Tuning a minibinder against mycothiol-dependent maleylpyruvate isomerase

The target is a mycothiol-dependent maleylpyruvate isomerase metal-binding domain-containing protein from Mycobacteriaceae.

Target sequence: MDSQVLDDLIAEQQVLDDLVDGLDDAQWTTPTPAAGWSVCDQIAHLAMFDDVATTSLTGGGEARFAEIIAAVASGDAPFIDTPAGNTPGNEVLSAWRRARADQLAAFRRIESAARVPWGPNLMSAVSLCTARLMETWAHGLDCFTALGVAPVDTDRLRHVCHITYRAIPHALMESGISMPDTIDNLVVEVLSPSGALWRFGRVDAPNRIDGIAAEFARVGVRRMPLEHSALRARGPLAEVALSNLKAYL

Starting binder sequence: SPEAEYEKLLDKKDLTKEQNREAFRKAMQPKESPLSEEDQAEFIELRAEAQADPAKEAEFEAFLEKHA

Folding the sequences together gives this model.
């Protein structure tokens, strides 16, 4: 797969690598906004699922997800409670770097439209790559917060905004809200970090969410409360959608 | 808790087959060029005016449509 989203995944992974490179033991053990997870746990979590992505891309994803689902269902899933366990940060970082290298090689060899298992479902290899980018960015924000470093937003956030928009029908369904033709009746219009106007949906949709892309992405991945944003809703569907934003995290 | 967040990820339906294909096509689109500094300021100003006065919403909508 030769794709801009793969280049953007690599760039997002490198931003987080630069943040955590050279941390001391105290910094690695700093608590993050994800309850019970240190910076080390965040990187270990990414490393594990980057390896799961490689397994899915190379054959064996169905069996691997069956193991994960069974472990979660039985309540014996230490990779959720303490993803790093007692592993030191330098070893977790080395493992994550290996997982990313294997994942990159696997993404380069697969066709973009190839269907691969992820959880209980199938998705395209490009959609999996986009999901890994979003996960890297969102968990990366938790590390930036823990370490007191301001993140730098880039136009790679277009991927996160797109997933957030596409996830609205499912988010409403999970909230018990039945809204037919959701995507056909809703547009999202946001100013990107570089100042581009991004539009998701048709410009003449009767419902609109508007604002800053960086806030739309953060609310979507639940790293910013809606009330801390300046996002606006126009129309009843937009109001309900905005109050229920939830990307696939 | 991390368990609750992980279970939500597992229980979520992926996008449908068609939605996944559409997401791929959108992710592959070239990035839009930035608006001029003047147009960026106009986006911010018209949006703020529409927030303060609903009668101004039509001007903001016209701006959005102009940049379609």
């Amino acid at each position: 797969m030769d794709s801009q989203v793969l280049d953007d995944l690599i760039a997002e992974q490198q931003v987080l690598d630069d943040l955590v490179d050279g941390l001391d033991d105290a910094q690695w053990t700093t608590p993050t906004p994800a309850a019970g997870w240190s910076v080390c746990d965040q990187i270990a979590h990414l490393a594990m699922f980057d390896d799961v992505a490689t397994t899915s891309l190379t054959g064996g994803g169905e069996a691997r997800f069956a193991e994960i689902i069974a472990a979660v269902a039985s309540g014996d899933a230490p990779f959720i409670d303490t993803p790093a366990g007692n592993t030191p940060g330098n070893e977790v970082l080395s493992a994550w770097r290996r997982a990313r290298a294997d994942q990159l090689a696997a993404f380069r060899r697969i066709e973009s439209a190839a269907r691969v298992p992820w959880g209980p479902n199938l998705m395209s290899a490009v959609s999996l790559c986009t999901a890994r980018l979003m996960e890297t960015w969102a968990h990366g924000l938790d590390c930036f917060t823990a370490l007191g470093v301001a993140p730098v937003d880039t136009d790679r956030l277009r991927h996160v905004c797109h997933i957030t928009y596409r996830a609205i029908p499912h988010a409403l369904m999970e909230s018990g809200i039945s809204m037919p033709d959701t995507i056909d009746n809703l547009v999202v219009e946001v100013l990107s970090p570089s100042g581009a106007l991004w539009r998701f949906g048709r410009v003449d949709a009767p419902n609109r969410i508007d604002g800053i892309a960086a806030e739309f992405a953060r609310v979507g991945v639940r790293r910013m409360p809606l009330e801390h944003s300046a996002l606006r809703a126009r129309g009843p569907l937009a109001e309900v959608a905005l109050s229920n934003l939830k990307a696939y995290l | 808790s991390p368990e609750a967040e992980y279970e939500k990820l597992l229980d979520k339906k992926d996008l449908t087959k068609e939605q996944n294909r559409e997401a791929f096509r959108k992710a592959m689109q070239p990035k839009e060029s930035p608006l001029s500094e003047e147009d960026q300021a106009e986006f911010i100003e018209l949006r703020a005016e529409a927030q303060a006065d609903p009668a101004k919403e039509a001007e903001f909508e016209a701006f959005l449509e102009k940049h379609a």

Every structure and outcome here is computed, and none is measured.

What is the predicted consequence of the binder substitution Lys13→Ile for target engagement?

Result: Probably no change in engagement. The binder cannot be placed reliably on the target with either side chain at this first-helix position, so there are no contacts to compare. The starting design remains the template, the best design so far, on which each variant is built.

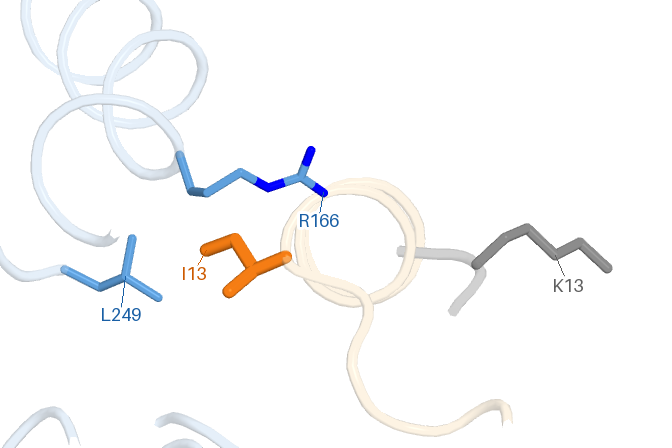
Lys13→Ile, with the old side chain gray, the new one orange, and target Arg166 and Leu249 blue. Each close-up shows one of several predicted models, with close polar atoms joined by dashes; only those that persist from model to model count as bonds in the text.

How does the Glu61→Arg variant fare compared with the template?

Result: It is predicted to fare far better. The binder now takes a definite pose, with Arg61 in its third helix lying against target Arg208. Two positive charges would ordinarily repel, so this contact alone does not explain the gain. The variant becomes the template.

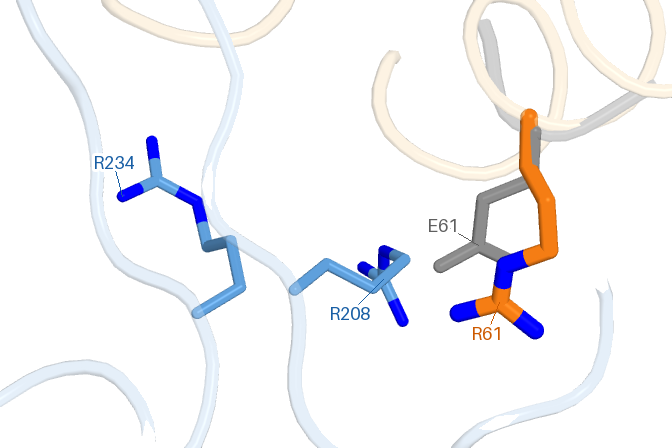
Glu61→Arg with target Arg208 and Arg234.

Is Leu35→Ile + Arg61→His likely to strengthen binding?

Result: No, it probably weakens it greatly. In the template, the binder's loop residue Leu35 makes a backbone hydrogen bond with target Gly195 and rests on target Leu197, while Arg61 meets target Arg208. The variant has no dependable pose. Isoleucine branches closer to the backbone and histidine has a shorter reach, so either could be responsible.

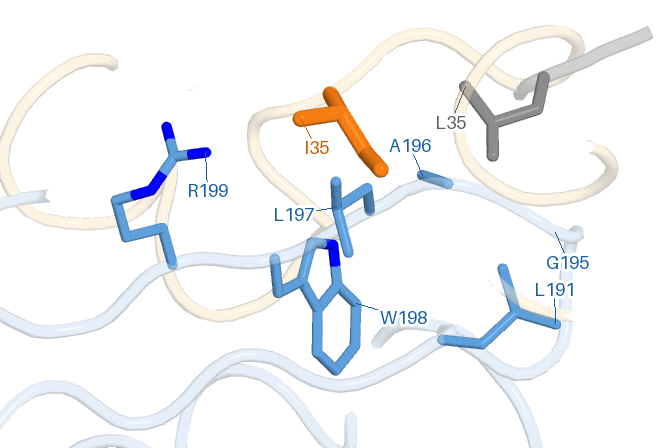
Leu35→Ile with target Leu191, Gly195 and Leu197.

What does Leu35→Lys do to predicted engagement?

Result: Probably much weaker engagement. This substitution alone leaves the binder without a settled position. Leucine gives target Leu197 a nonpolar partner, and a charged side chain presumably suits that surface poorly.

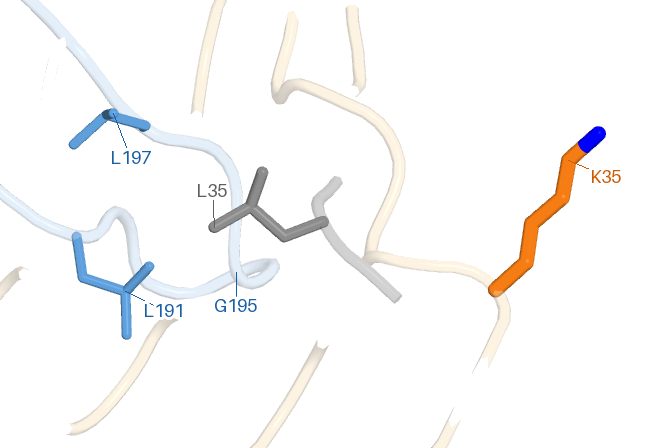
Leu35→Lys with target Leu191, Gly195 and Leu197.

How does Glu7→Asp + Arg47→Asp compare with the template?

Result: It is predicted to fare far worse. Binder Glu7, in the first helix, has a hydrogen bond to target His162 and a salt bridge to target Arg166. Binder Arg47, in the second, forms a salt bridge with target Asp210 and hydrogen bonds to the target backbone at Asp210 and Ala230. No reliable pose survives the substitutions. Facing Asp210 with another acid is a plausible cause, though shortening residue 7 may contribute.

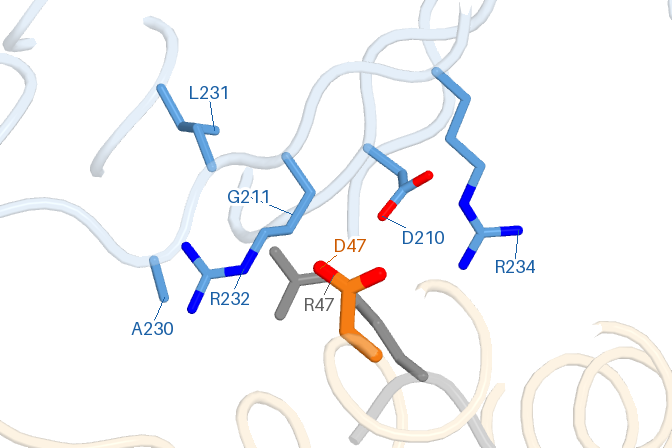
Arg47→Asp with target Asp210, Gly211, Ala230 and Arg232.

Would you expect Lys13→Phe + Ala50→Thr to strengthen binding?

Result: No, it probably weakens it greatly. Binder Lys13 only grazes target Ala113, and Ala50, in the second helix, brushes target Arg232 and Arg234. Yet the variant's placement becomes uncertain, which such faint contacts do not explain.

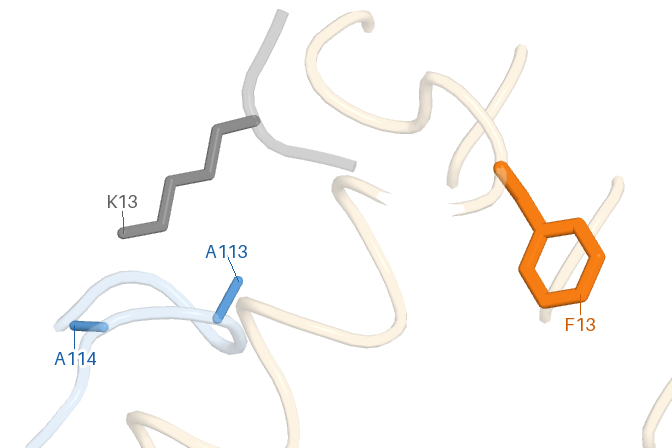
Lys13→Phe with target Ala113 and Ala114.

What do you predict for engagement after Glu57→Met + Leu64→Val?

Result: Probably weaker engagement. In the binder's third helix, Glu57 forms salt bridges with target Arg232 and Arg234, while Leu64 lies against target Glu189 and Leu197 and hydrogen-bonds through its backbone to target Arg199. The variant sits differently, and neither new residue holds a steady contact. The lost charge, the shorter nonpolar side chain or both may be to blame.

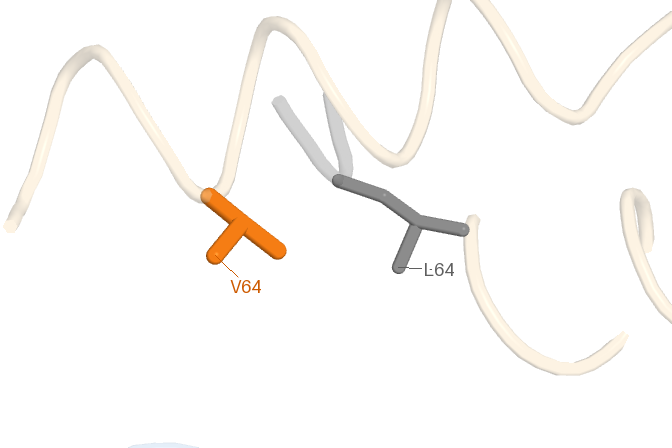
Leu64→Val, with no target residue near enough to be drawn.

How does Glu32→Ile + Leu35→Phe fare against the target?

Result: It is predicted to fare far worse than the template, with no trustworthy pose. Glu32, on the binder's strand, pairs with target Arg158 and leans on target Trp198. Isoleucine cannot keep that salt bridge, and phenylalanine may fit less well than Leu35 beside target Leu197. The two effects cannot be separated here.

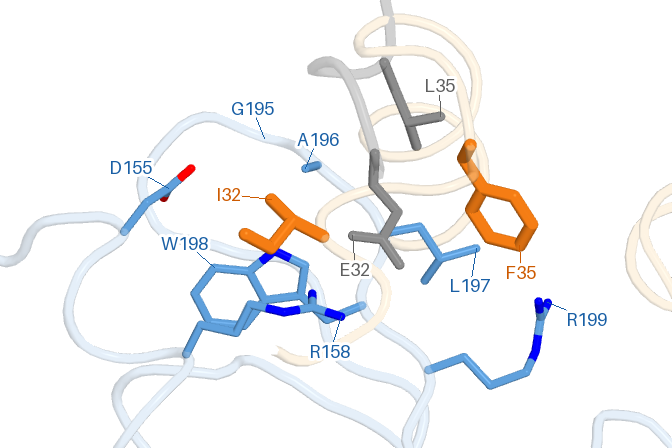
Glu32→Ile + Leu35→Phe with target Arg158, Leu197 and Trp198.

Is Ser1→Gln + Phe24→His likely to strengthen binding?

Result: No, it probably weakens it greatly. Binder Ser1 has no lasting contact, while Phe24, in the first helix, rests against target Ser3 and Gln4. The variant cannot be placed with confidence, and these contacts leave the reason unclear.

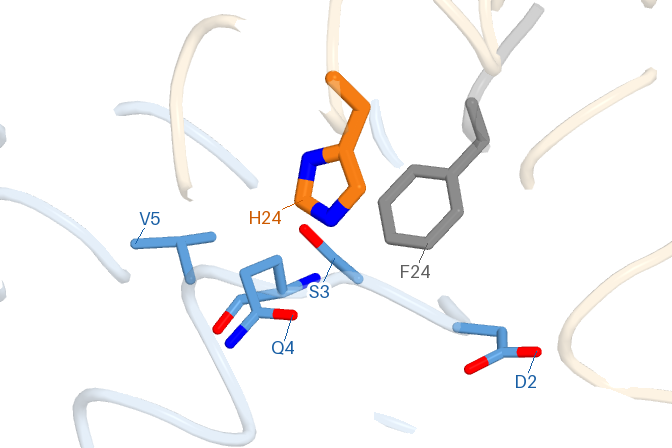
Phe24→His with target Ser3 and Gln4.

What is the predicted consequence of Leu10→Ser + Phe24→Asn?

Result: Probably stronger engagement. In the template's first helix, Leu10 touches target Val126, and Phe24 touches target Ser3 and Gln4. In the variant the pose shifts, Ser10 has no steady partner, and Asn24 just reaches target Ser112. Removing these nonpolar side chains may release the helix from a less favorable placement, though neither substitution can take the credit alone. Both enter the template.

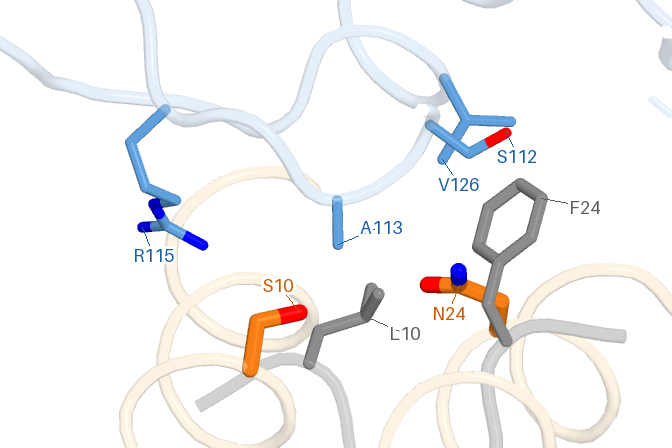
Leu10→Ser + Phe24→Asn with target Ser112 and Val126.

How does the Ser33→Val variant compare with the template?

Result: It is predicted to fare far better. Where Ser33 on the binder's strand only skims target Ala196, Val33 makes a backbone-to-backbone hydrogen bond with target Leu197. The pose shifts, bringing binder Ala27 against target Arg202 and binder Met28 against target Asp184 and Gly201. Because the new bond uses the backbone, valine probably helps indirectly, as its branched side chain favors the extended shape needed for strand pairing. Val33 is carried forward.

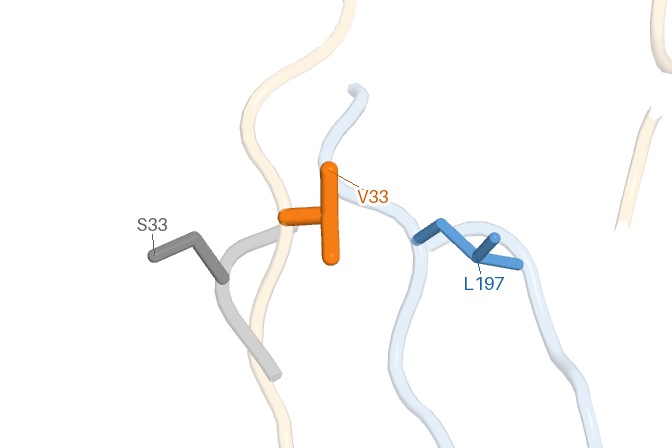
Ser33→Val with target Leu197.

Is Phe43→Ile + Leu64→Gln likely to strengthen binding?

Result: No, it probably weakens it greatly. Phe43, in the binder's second helix, covers target Leu191, Leu197 and Gly211, and Leu64 also reaches Leu197 from the third helix. The variant lacks a clear pose. A smaller side chain at 43 and a polar one at 64 may leave this nonpolar patch poorly covered, but their separate costs are unknown.

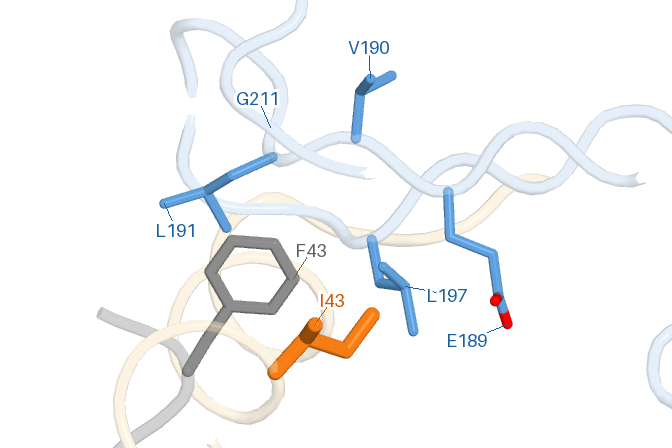
Phe43→Ile with target Leu191, Leu197 and Gly211.

What happens to predicted engagement with Lys31→Trp?

Result: Probably weaker engagement. This strand position keeps its backbone hydrogen bond with target Arg199, the new ring presses against target Arg199 and Phe200, and binder Glu32 gains a hydrogen bond to target Trp198. However, the pose shifts, and binder Ala27 and Met28 lose their contacts with target Arg202, Asp184 and Gly201. The bulky ring seems to cost more nearby than it gains locally.

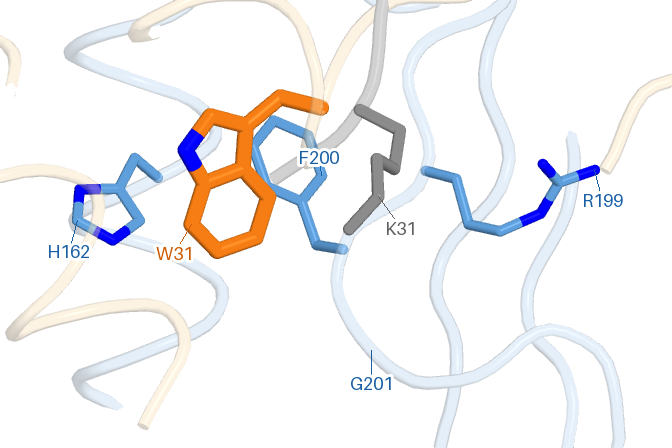
Lys31→Trp with target His162, Arg199 and Phe200.

How does Ala27→Thr fare compared with the template?

Result: It is predicted to fare about equally. This first-helix position trades its packing against target Arg202 for light contact with target Arg166, Asp184 and Gly201. As the pose shifts, binder Met28 loses its contacts with the latter two. The contacts do not show why this evens out, and the template keeps Ala27.

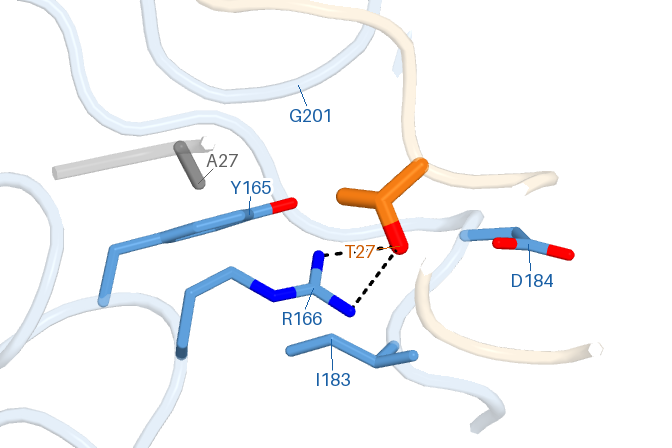
Ala27→Thr with target Arg166, Asp184 and Gly201.

Would you expect Arg47→Leu to strengthen binding?

Result: No, it probably weakens it. Leucine fits against target Gly211, Ile212 and Arg232, but gives up the salt bridge to target Asp210 and the hydrogen bonds to the target backbone. Elsewhere in the binder, Lys31, Glu32 and Phe60 gain contacts while Met28 and Leu64 lose some. Nonpolar packing apparently cannot replace arginine's polar bonds here.

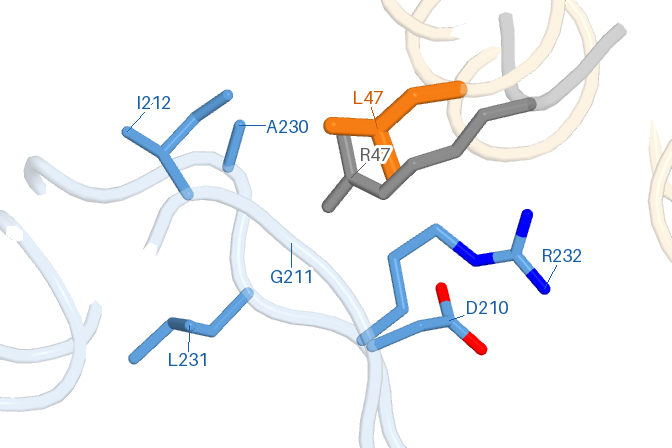
Arg47→Leu with target Asp210, Gly211, Ile212 and Arg232.

What do you predict for engagement after Arg61→Gln?

Result: Probably no change in engagement. Glutamine still lies along target Arg208, removes the close pairing of like charges, and hydrogen-bonds to target Arg208 and Arg234. A positive charge thus seems unnecessary, and the earlier gain at this position may owe more to removing glutamate than to adding arginine. The template keeps Arg61.

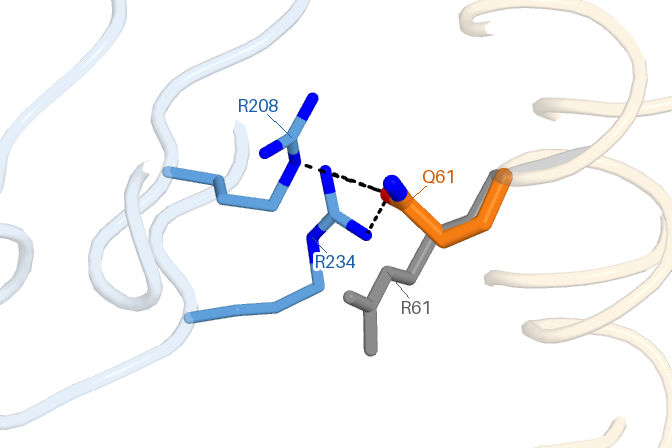
Arg61→Gln with target Arg208 and Arg234.

How does the Lys31→Arg variant fare against the target?

Result: It is predicted to fare about as well as the template. The backbone hydrogen bond with target Arg199 persists, and the new side chain adds packing there. That may be offset by the adjacent positive charges and the loss of binder Leu64's hydrogen bond to the same arginine. Lys31 stays.

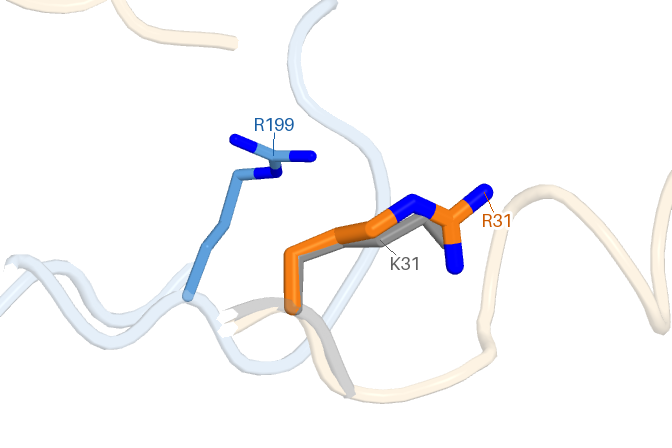
Lys31→Arg with target Arg199.

The best design overall carries Leu10→Ser + Phe24→Asn + Ser33→Val + Glu61→Arg. It is predicted to fare far better than the start, and its interface is modelled with confidence.

Final binder sequence: SPEAEYEKLSDKKDLTKEQNREANRKAMQPKEVPLSEEDQAEFIELRAEAQADPAKEAEFRAFLEKHA

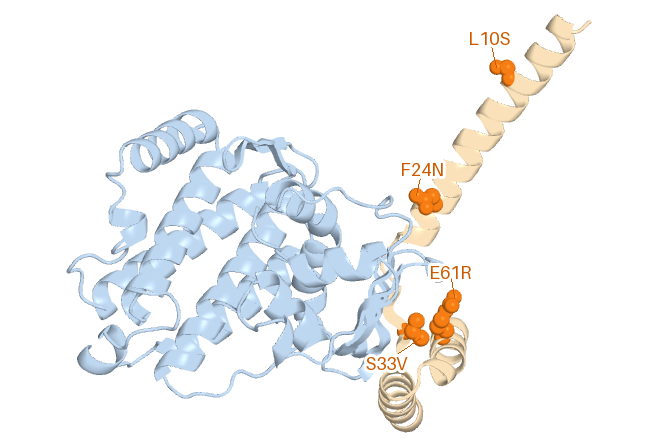
The final complex, with the target pale blue, the binder pale orange and the side chains that differ from the start as orange spheres.

For this target, the predictions favor a binder strand that pairs with the target backbone at Leu197 and Arg199. That means strand-forming valine at binder position 33 and lysine or arginine, rather than tryptophan, at 31, with Glu32 reaching target Arg158. Just before the strand, binder Asn24 hydrogen-bonds to target Asp184 and Arg202 in the final model, and Ala27 and Met28 pack alongside.

They also favor nonpolar cover for target Leu197 from binder Leu35, Phe43 and Leu64, arginine at 47 to meet target Asp210, and Glu57 opposite target Arg232 and Arg234. Binder position 61 accepts arginine or glutamine. Support for positions 10, 24, 32, 43, 57 and 64 is less direct, since each changes only in a pair. The predictions argue against lysine at 35, leucine at 47 and glutamate at 61, and against added bulk that wins a local contact by displacing its neighbors.